# Interface edits in a minibinder against a Salinicoccus peptidase

The starting design was a 63-residue, three-helix minibinder modelled against L-alanoyl-D-glutamate peptidase from Salinicoccus sediminis. All structures and binding effects described here were computed, not measured.

Target sequence: MLFLSANANTASANDAHKDSLPEDLHPTIEASAEALKQKAADKGIVIRFTEGFRSFEEQDALYEQGRSEPGNIVTYAKGGESYHNYGLAVDYAVETGNGDVTWNLEYDGNGNSKPDWFEVGDMAKEFGFTWGGDWEDFKDYPHLQMNFGLSLQDLQNGYMPGYNPYFNS

Starting binder: MSEKEADELVKEFIQEVQEAAKEGPDEFKRALSKFQDKALKNTGDPELQDRVMKAYMKFRDVW

The two are predicted to dock like this:
């Protein structure tokens, strides 16, 4: 067998990943989300994670809302068209002191003159997340993701972050 | 702004977003961006901010 087997490249490690889709958060996302929650708490900010892994089937159901099913259209992403479908995204929300979520982007619960939603978004970047609140066109303030250099098209073609055994957690 | 007025503004924005969504994904994204911009221009009104952003953050993922 030649040394240049396709299995030596991240793009050609598909034999090790014949099982298709993840069913849970990538371990790095899970660990970093827990670390973020702890760091936020150390600064007097309580967050909860409101979304994490979402299956292709769950994503399709969300897509059908307001189309083939009652309700409002809330997304254009079908199954496989969200980083949540690959365990690479989580959504957070800021809690008030009584445990309710606040959607007020100006809420400053720890009193440091920086709104908590933005303070958490900045902390998340220190753990390697991309924060949707930084996006230029549509700002997705709850959204945190790590793509490991993979686009949604790469993921749809079967390239997964677990191909590189030296990926840090 | 009263709670009732904020709810009516949110209802109006949601309706605009739904109409845009029927035209296609680009129109949907533009309507959501306009919705967000209006919310941000009402900074300093916490009732409106909370109501509008609650509604805005029900829209998810990829466009």
């Amino acid at each position: 067998m030649l040394f240049l087997s396709a299995n030596a490249n991240t793009a050609s490690a598909n034999d090790a990943h014949k099982d298709s889709l993840p069913e849970d958060l990538h371990p790095t996302i899970e660990a970093s989300a827990e670390a973020l929650k702890q760091k936020a708490a150390d600064k007097g900010i309580v967050i909860r994670f409101t979304e994490g892994f979402r299956s292709f089937e769950e994503q399709d159901a969300l897509y059908e809302q307001g189309r083939s099913e009652p309700g409002n259209i809330v997304t254009y992403a079908k199954g496989g068209e969200s980083y949540h479908n690959y365990g690479l995204a989580v959504d957070y929300a800021v809690e008030t002191g009584n445990g309710d979520v606040t959607w007020n982007l100006e809420y400053d619960g720890n009193g440091n003159s920086k709104p908590d939603w933005f303070e958490v978004g900045d902390m998340a970047k220190e753990f390697g997340f991309t924060w949707g609140g930084d996006w230029e066109d549509f700002k997705d303030y709850p959204h945190l993701q790590m793509n490991f250099g993979l686009s949604l098209q790469d993921l749809q073609n079967g390239y997964m972050p677990g191909y590189n055994p030296y990926f840090n957690s | 702004m009263s709670e009732k007025e904020a709810d009516e503004l949110v209802k109006e924005f949601i309706q605009e977003v739904q109409e845009a969504a029927k035209e296609g994904p680009d129109e949907f994204k533009r309507a959501l961006s306009k919705f967000q911009d209006k919310a941000l221009k009402n900074t300093g009104d916490p009732e409106l901010q909370d109501r509008v952003m609650k509604a805005y953050m029900k829209f998810r993922d990829v466009w």

The binder lay mainly across target loops. Its Q18, A21, P25 and F28 met target N72–Y76, while its L32 and Y56 touched target F138. Helix 3 placed D50, M53, K54 and M57 against target W103. In the binder's C-terminal tail, R60 and D61 formed salt bridges with target E51 and R54, respectively.

## Helix 3 and its neighbours

The first mutant, S33K/D50E/M53F, scored above the starting design. The longer E50 kept the hydrogen bond to the target W103 backbone and added bonds to target T102 and the N104 backbone. F53 set an aromatic ring against target W103, L105 and Y141, the hydrophobic patch methionine had occupied, and K33 on helix 2 reached target D137. Any of these may have helped, and all were carried forward as the running best.

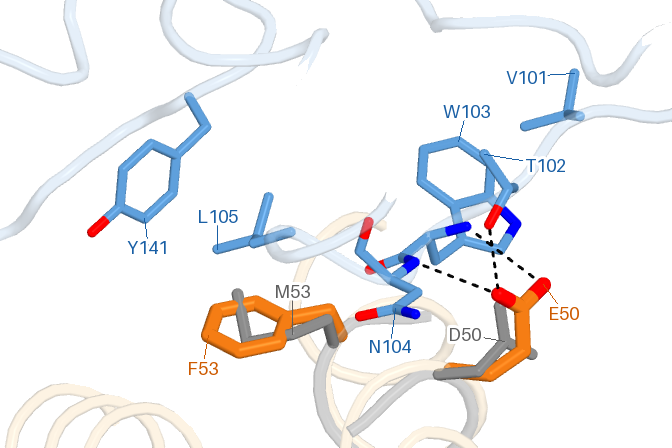
Binder edits D50E and M53F beside target T102–L105 and Y141, with old side chains gray, new ones orange and target residues blue. Only one of the repeated predictions is pictured each time, with dashes for its possible hydrogen bonds; the description keeps to bonds found in a majority of the models.

Q36A/K54E/R60E left computed binding about the same and was not kept. In the tail, E60 turned a like-charge approach to target R54 into a salt bridge, but gave up the bridge to target E51 and neared the acidic target D91. A36 lost contact with target K139, while E54 still touched target W103. Gains and losses may have cancelled.

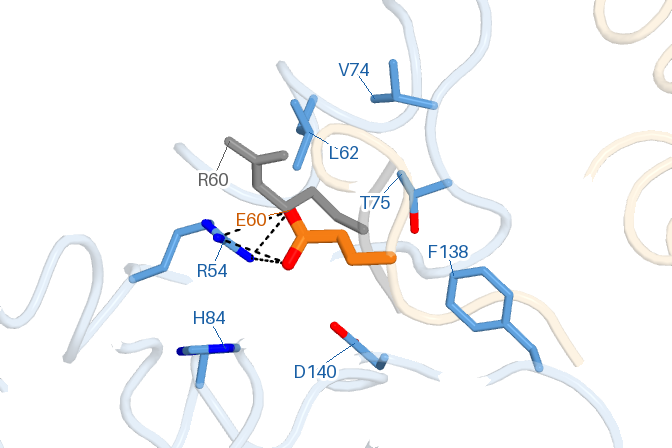
Binder edit R60E with target R54, L62, V74 and T75.

Predicted affinity was far lower for Q49D/F53Y/F59I. Y53 retained target W103 but lost L105 and Y141, suggesting that a hydroxyl suited this patch poorly. Nearby, the shorter D49 no longer reached target N104, and I59 in the tail only grazed target V74.

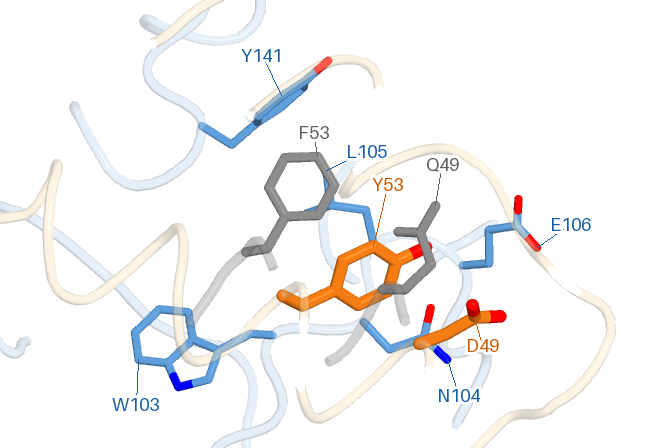
Binder edits F53Y and Q49D with target W103–E106 and Y141.

L32K/P46V/E50D also scored far below the running best. Shortening residue 50 removed its hydrogen bonds to target T102–N104, consistent with a need for glutamate's reach. K32 brought a charge beside the nonpolar target F138, another possible cost. V46, like the proline before it, hardly met target N104.

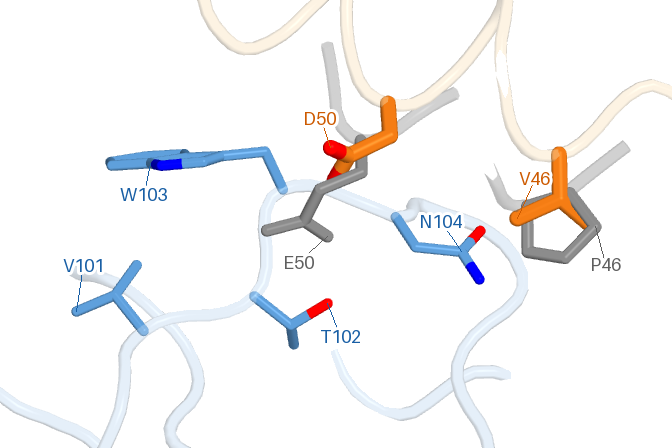
Binder edits E50D and P46V with target V101–N104.

## The C-terminal tail

With L40N/D61Q/W63M, computed binding went down sharply. Binder D61 had formed a salt bridge with target R54 and hydrogen bonds with target Q59 and S82, whereas neutral Q61 held no stable contact. M63 largely withdrew from target W135 and H143, where the tryptophan lay in the running best. Residue 40 stayed marginal, so the tail losses seemed the likelier cause.

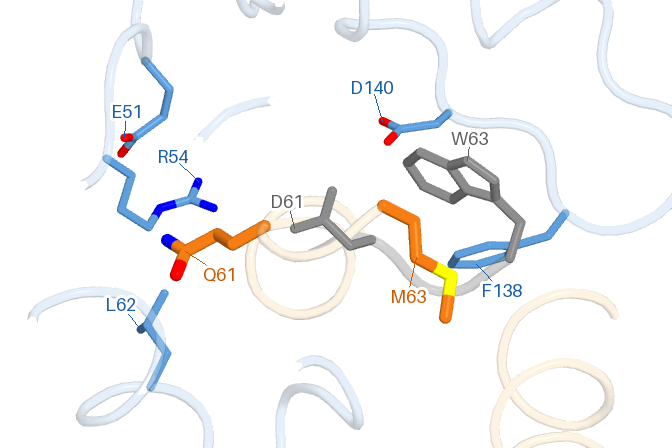
Binder edits D61Q and W63M near target E51, R54 and F138, with the old binder overlaid on the new pose.

P25H/K58R/R60L gave lower predicted affinity. L60 preserved the main-chain hydrogen bonds to target V74 and T75 and touched target L62, but formed no salt bridge, unlike either arginine or glutamate here. That may have mattered, since H25 still met target Y76 and R58 stayed peripheral.

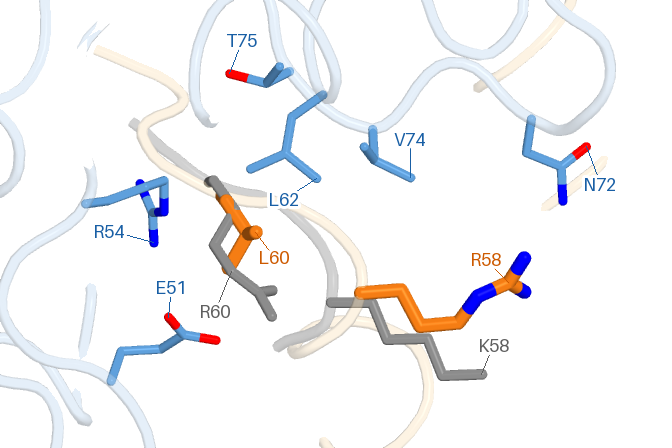
Binder edits R60L and K58R with target E51, R54, L62 and V74.

The L40F/Y56K/V62T mutant scored below the running best. Although F40 on helix 2 gained contact with target L105 and Y141, both K56 and T62 lost target F138. Stripping nonpolar cover from that ring plausibly outweighed the gain, even though K56 retained a hydrogen bond to the target K139 backbone.

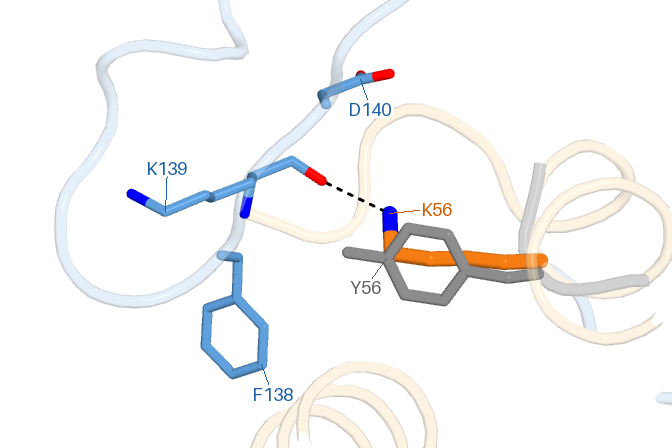
Binder edit Y56K with target F138, K139 and D140.

## The target loops at D137 and T102–E106

Computed binding went down with K33Y/G44Y/D45M. Y33 hydrogen-bonded to the target E136 backbone but removed a positive charge from beside two acidic residues. In the binder loop after helix 2, Y44 lost the main-chain bond to target E106, perhaps because it required glycine's flexibility. M45 found no lasting partner.

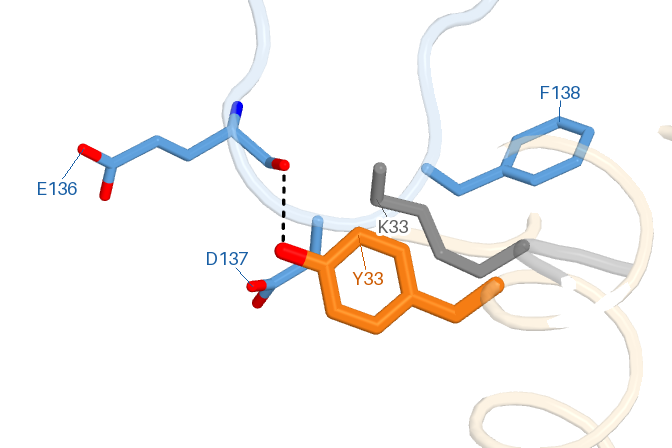
Binder edit K33Y with target E136, D137 and F138.

Q18N/E50L/F59M scored far below the running best. The mutant could not be placed reliably on the target, so its contacts were unknown. Previously, Q18 had bonded to the target I73 backbone, E50 had bonded to target T102–N104, and F59 had rested on target V74. Leucine cannot make glutamate's side-chain hydrogen bonds, which was one possible cause.

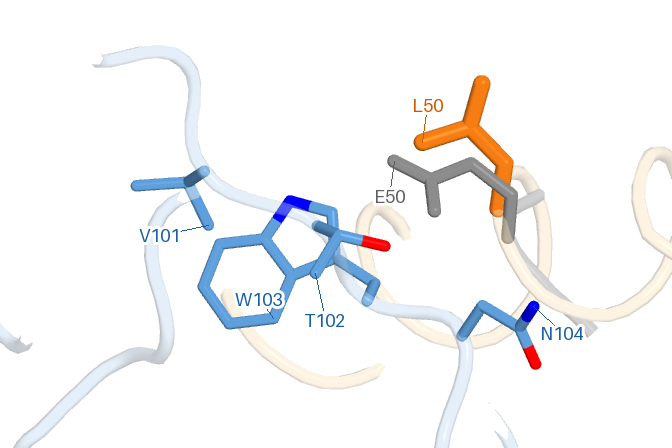
Binder edit E50L near target V101–N104, with the mutant overlaid on the earlier design's pose.

For K33Y/K54L/W63Y, predicted affinity was much lower. Y33 and L54 kept their respective target partners, D137 and W103, but each removed a positive charge. Y63 moved from target W135 and H143 to Y76. Binder G44, Q49 and E50 also lost contacts along target T102–E106, suggesting a broader shift that could not be traced to one edit.

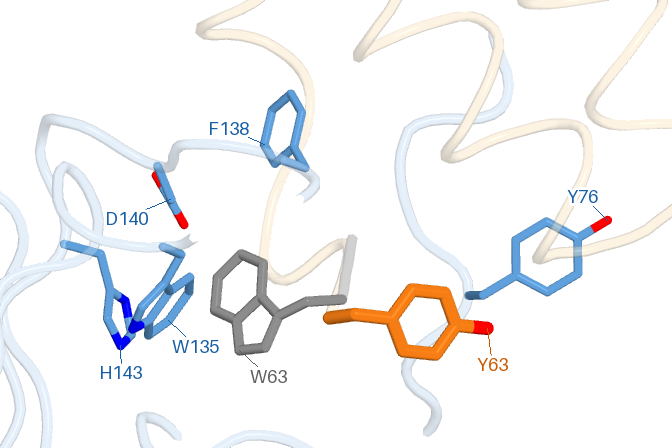
Binder edit W63Y with target Y76, W135 and H143.

## The target's N72–Y76 loop

F28Y/Y56F/F59N sent computed binding steeply down. Binder F28 had lain along target I73–Y76; Y28 gained a hydrogen bond to the target V74 backbone but stayed packed only against Y76. The small, polar N59 scarcely reached this loop, so reduced nonpolar contact was a plausible cause. F56 lacked the hydroxyl for bonding to target K139, and binder D61 lost its salt bridge.

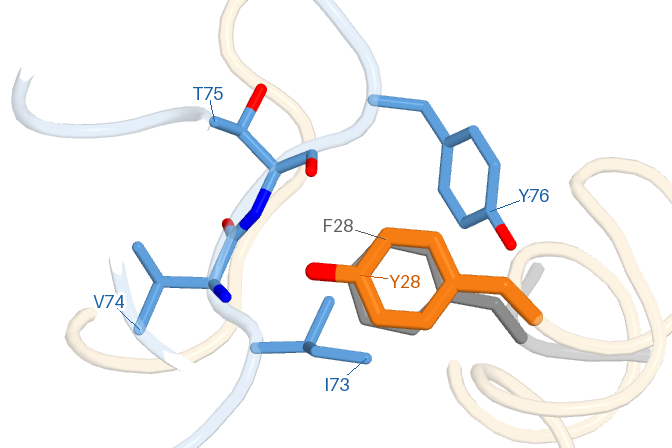
Binder edit F28Y with target I73–Y76.

Predicted affinity was far lower with P25L/K58E/F59L as well. L25 stayed against target Y76 and E58 remained peripheral, but L59 shifted from target V74 to N72. Binder R60 lost its main-chain bond to target V74 and traded its salt bridge with target E51 for one with D140. An aromatic residue at 59 may therefore have helped position the tail.

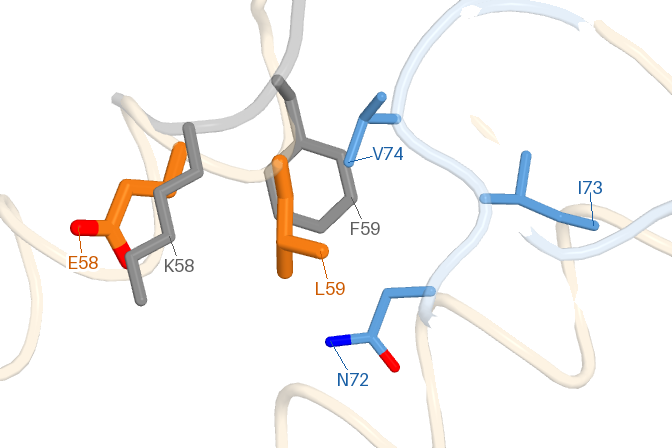
Binder edits F59L and K58E with target N72, I73 and V74.

F28Y/Q49L/F53M scored below the running best. Y28 again exchanged broad packing for hydrogen bonding, here to the target V74 and T75 backbones, which apparently did not compensate. L49 moved from target N104 to L105 and E106. M53 touched the same residues as phenylalanine had, leaving its contribution unclear.

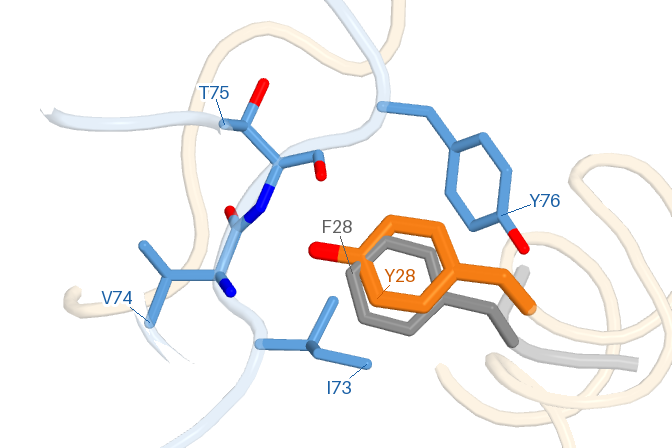
Binder edit F28Y beside target I73, V74, T75 and Y76.

## The helices around target F138

Computed binding went up with Y56L/M57S/F59Y, which became the running best. L56 kept a nonpolar contact with target F138 without the bond to K139, and Y59 kept an aromatic ring on target V74. The small S57 retained target W103 but lost W117, Y141 and P142, so contacts at the edited sites did not explain the gain. Helix 2 may have settled more favorably: binder K29 gained a salt bridge with target D137, and both K29 and Q36 reached target F138.

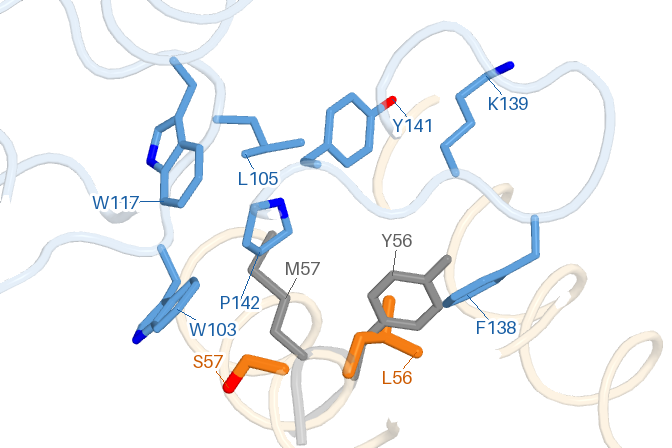
Binder edits M57S and Y56L with target W103, W117, F138 and Y141.

Against this running best, A21R/K29Q/Q49M had lower predicted affinity. Neutral Q29 still touched target F138 but lost the salt bridge to D137. M49 lay along target N104–E106 without glutamine's hydrogen bond to the L105 backbone. These polar losses offered a likely explanation, as R21 on helix 1 simply repeated alanine's contacts with target I73 and Y76.

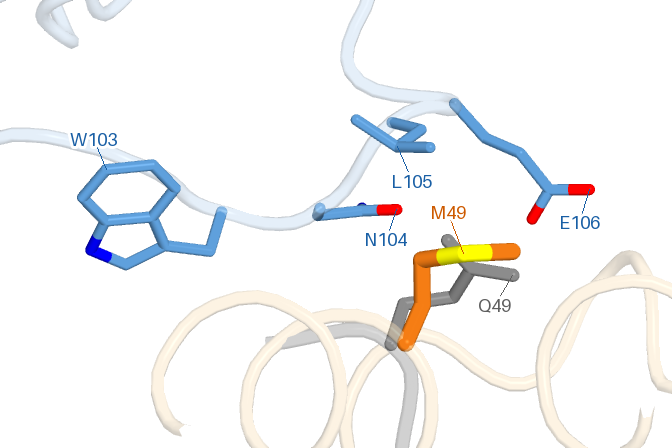
Binder edit Q49M with target W103–E106.

I14P/F28I/K33Q scored below the running best. The smaller I28 retained target Y76 but lost V74 and T75, while Q33 met target D137 without a complementary charge. Residue 14 had scarcely reached the target, although proline there may have disturbed helix 1.

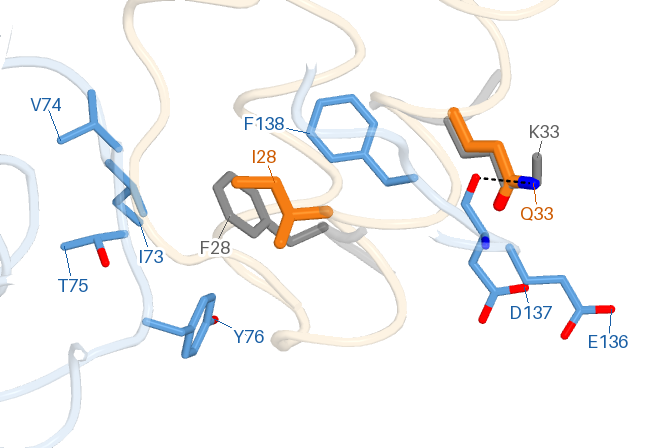
Binder edits F28I and K33Q with target I73–Y76 and E136–F138.

## The interface as a whole

The best design combined S33K/D50E/M53F with Y56L/M57S/F59Y. Its predicted affinity was far higher than that of the starting design, and its interface was modelled with confidence.

Final binder: MSEKEADELVKEFIQEVQEAAKEGPDEFKRALKKFQDKALKNTGDPELQERVFKALSKYRDVW

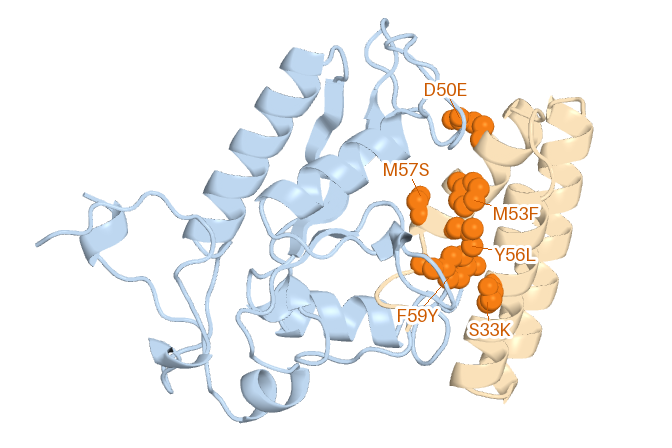
The final complex, with the target pale blue, the binder pale orange and side chains that differ from the start shown as orange spheres.

Because edits came in groups, preferences at single positions remained inferences. The predictions favored nonpolar cover at three sites: binder F28 and an aromatic residue at 59 around target V74, F53 against target W103, L105 and Y141, and nonpolar side chains at binder 32, 56 and 62 around target F138. Leucine sufficed at 56, and serine at 57.

Around these sites, the predictions favored binder Q49 and E50 for hydrogen bonds to the target's W103 loop, glycine at 44, and lysines at 29 and 33 beside target D137. In the tail, they favored a charged residue at 60, D61 facing target R54, and tryptophan at 63, although its partner varied between models.

The changes to avoid, as judged by computed binding, were adding a hydroxyl at binder 28 or 53, removing the ring at 28 or 59, shortening E50 or making it nonpolar, and neutralizing K29, K33, R60 or D61.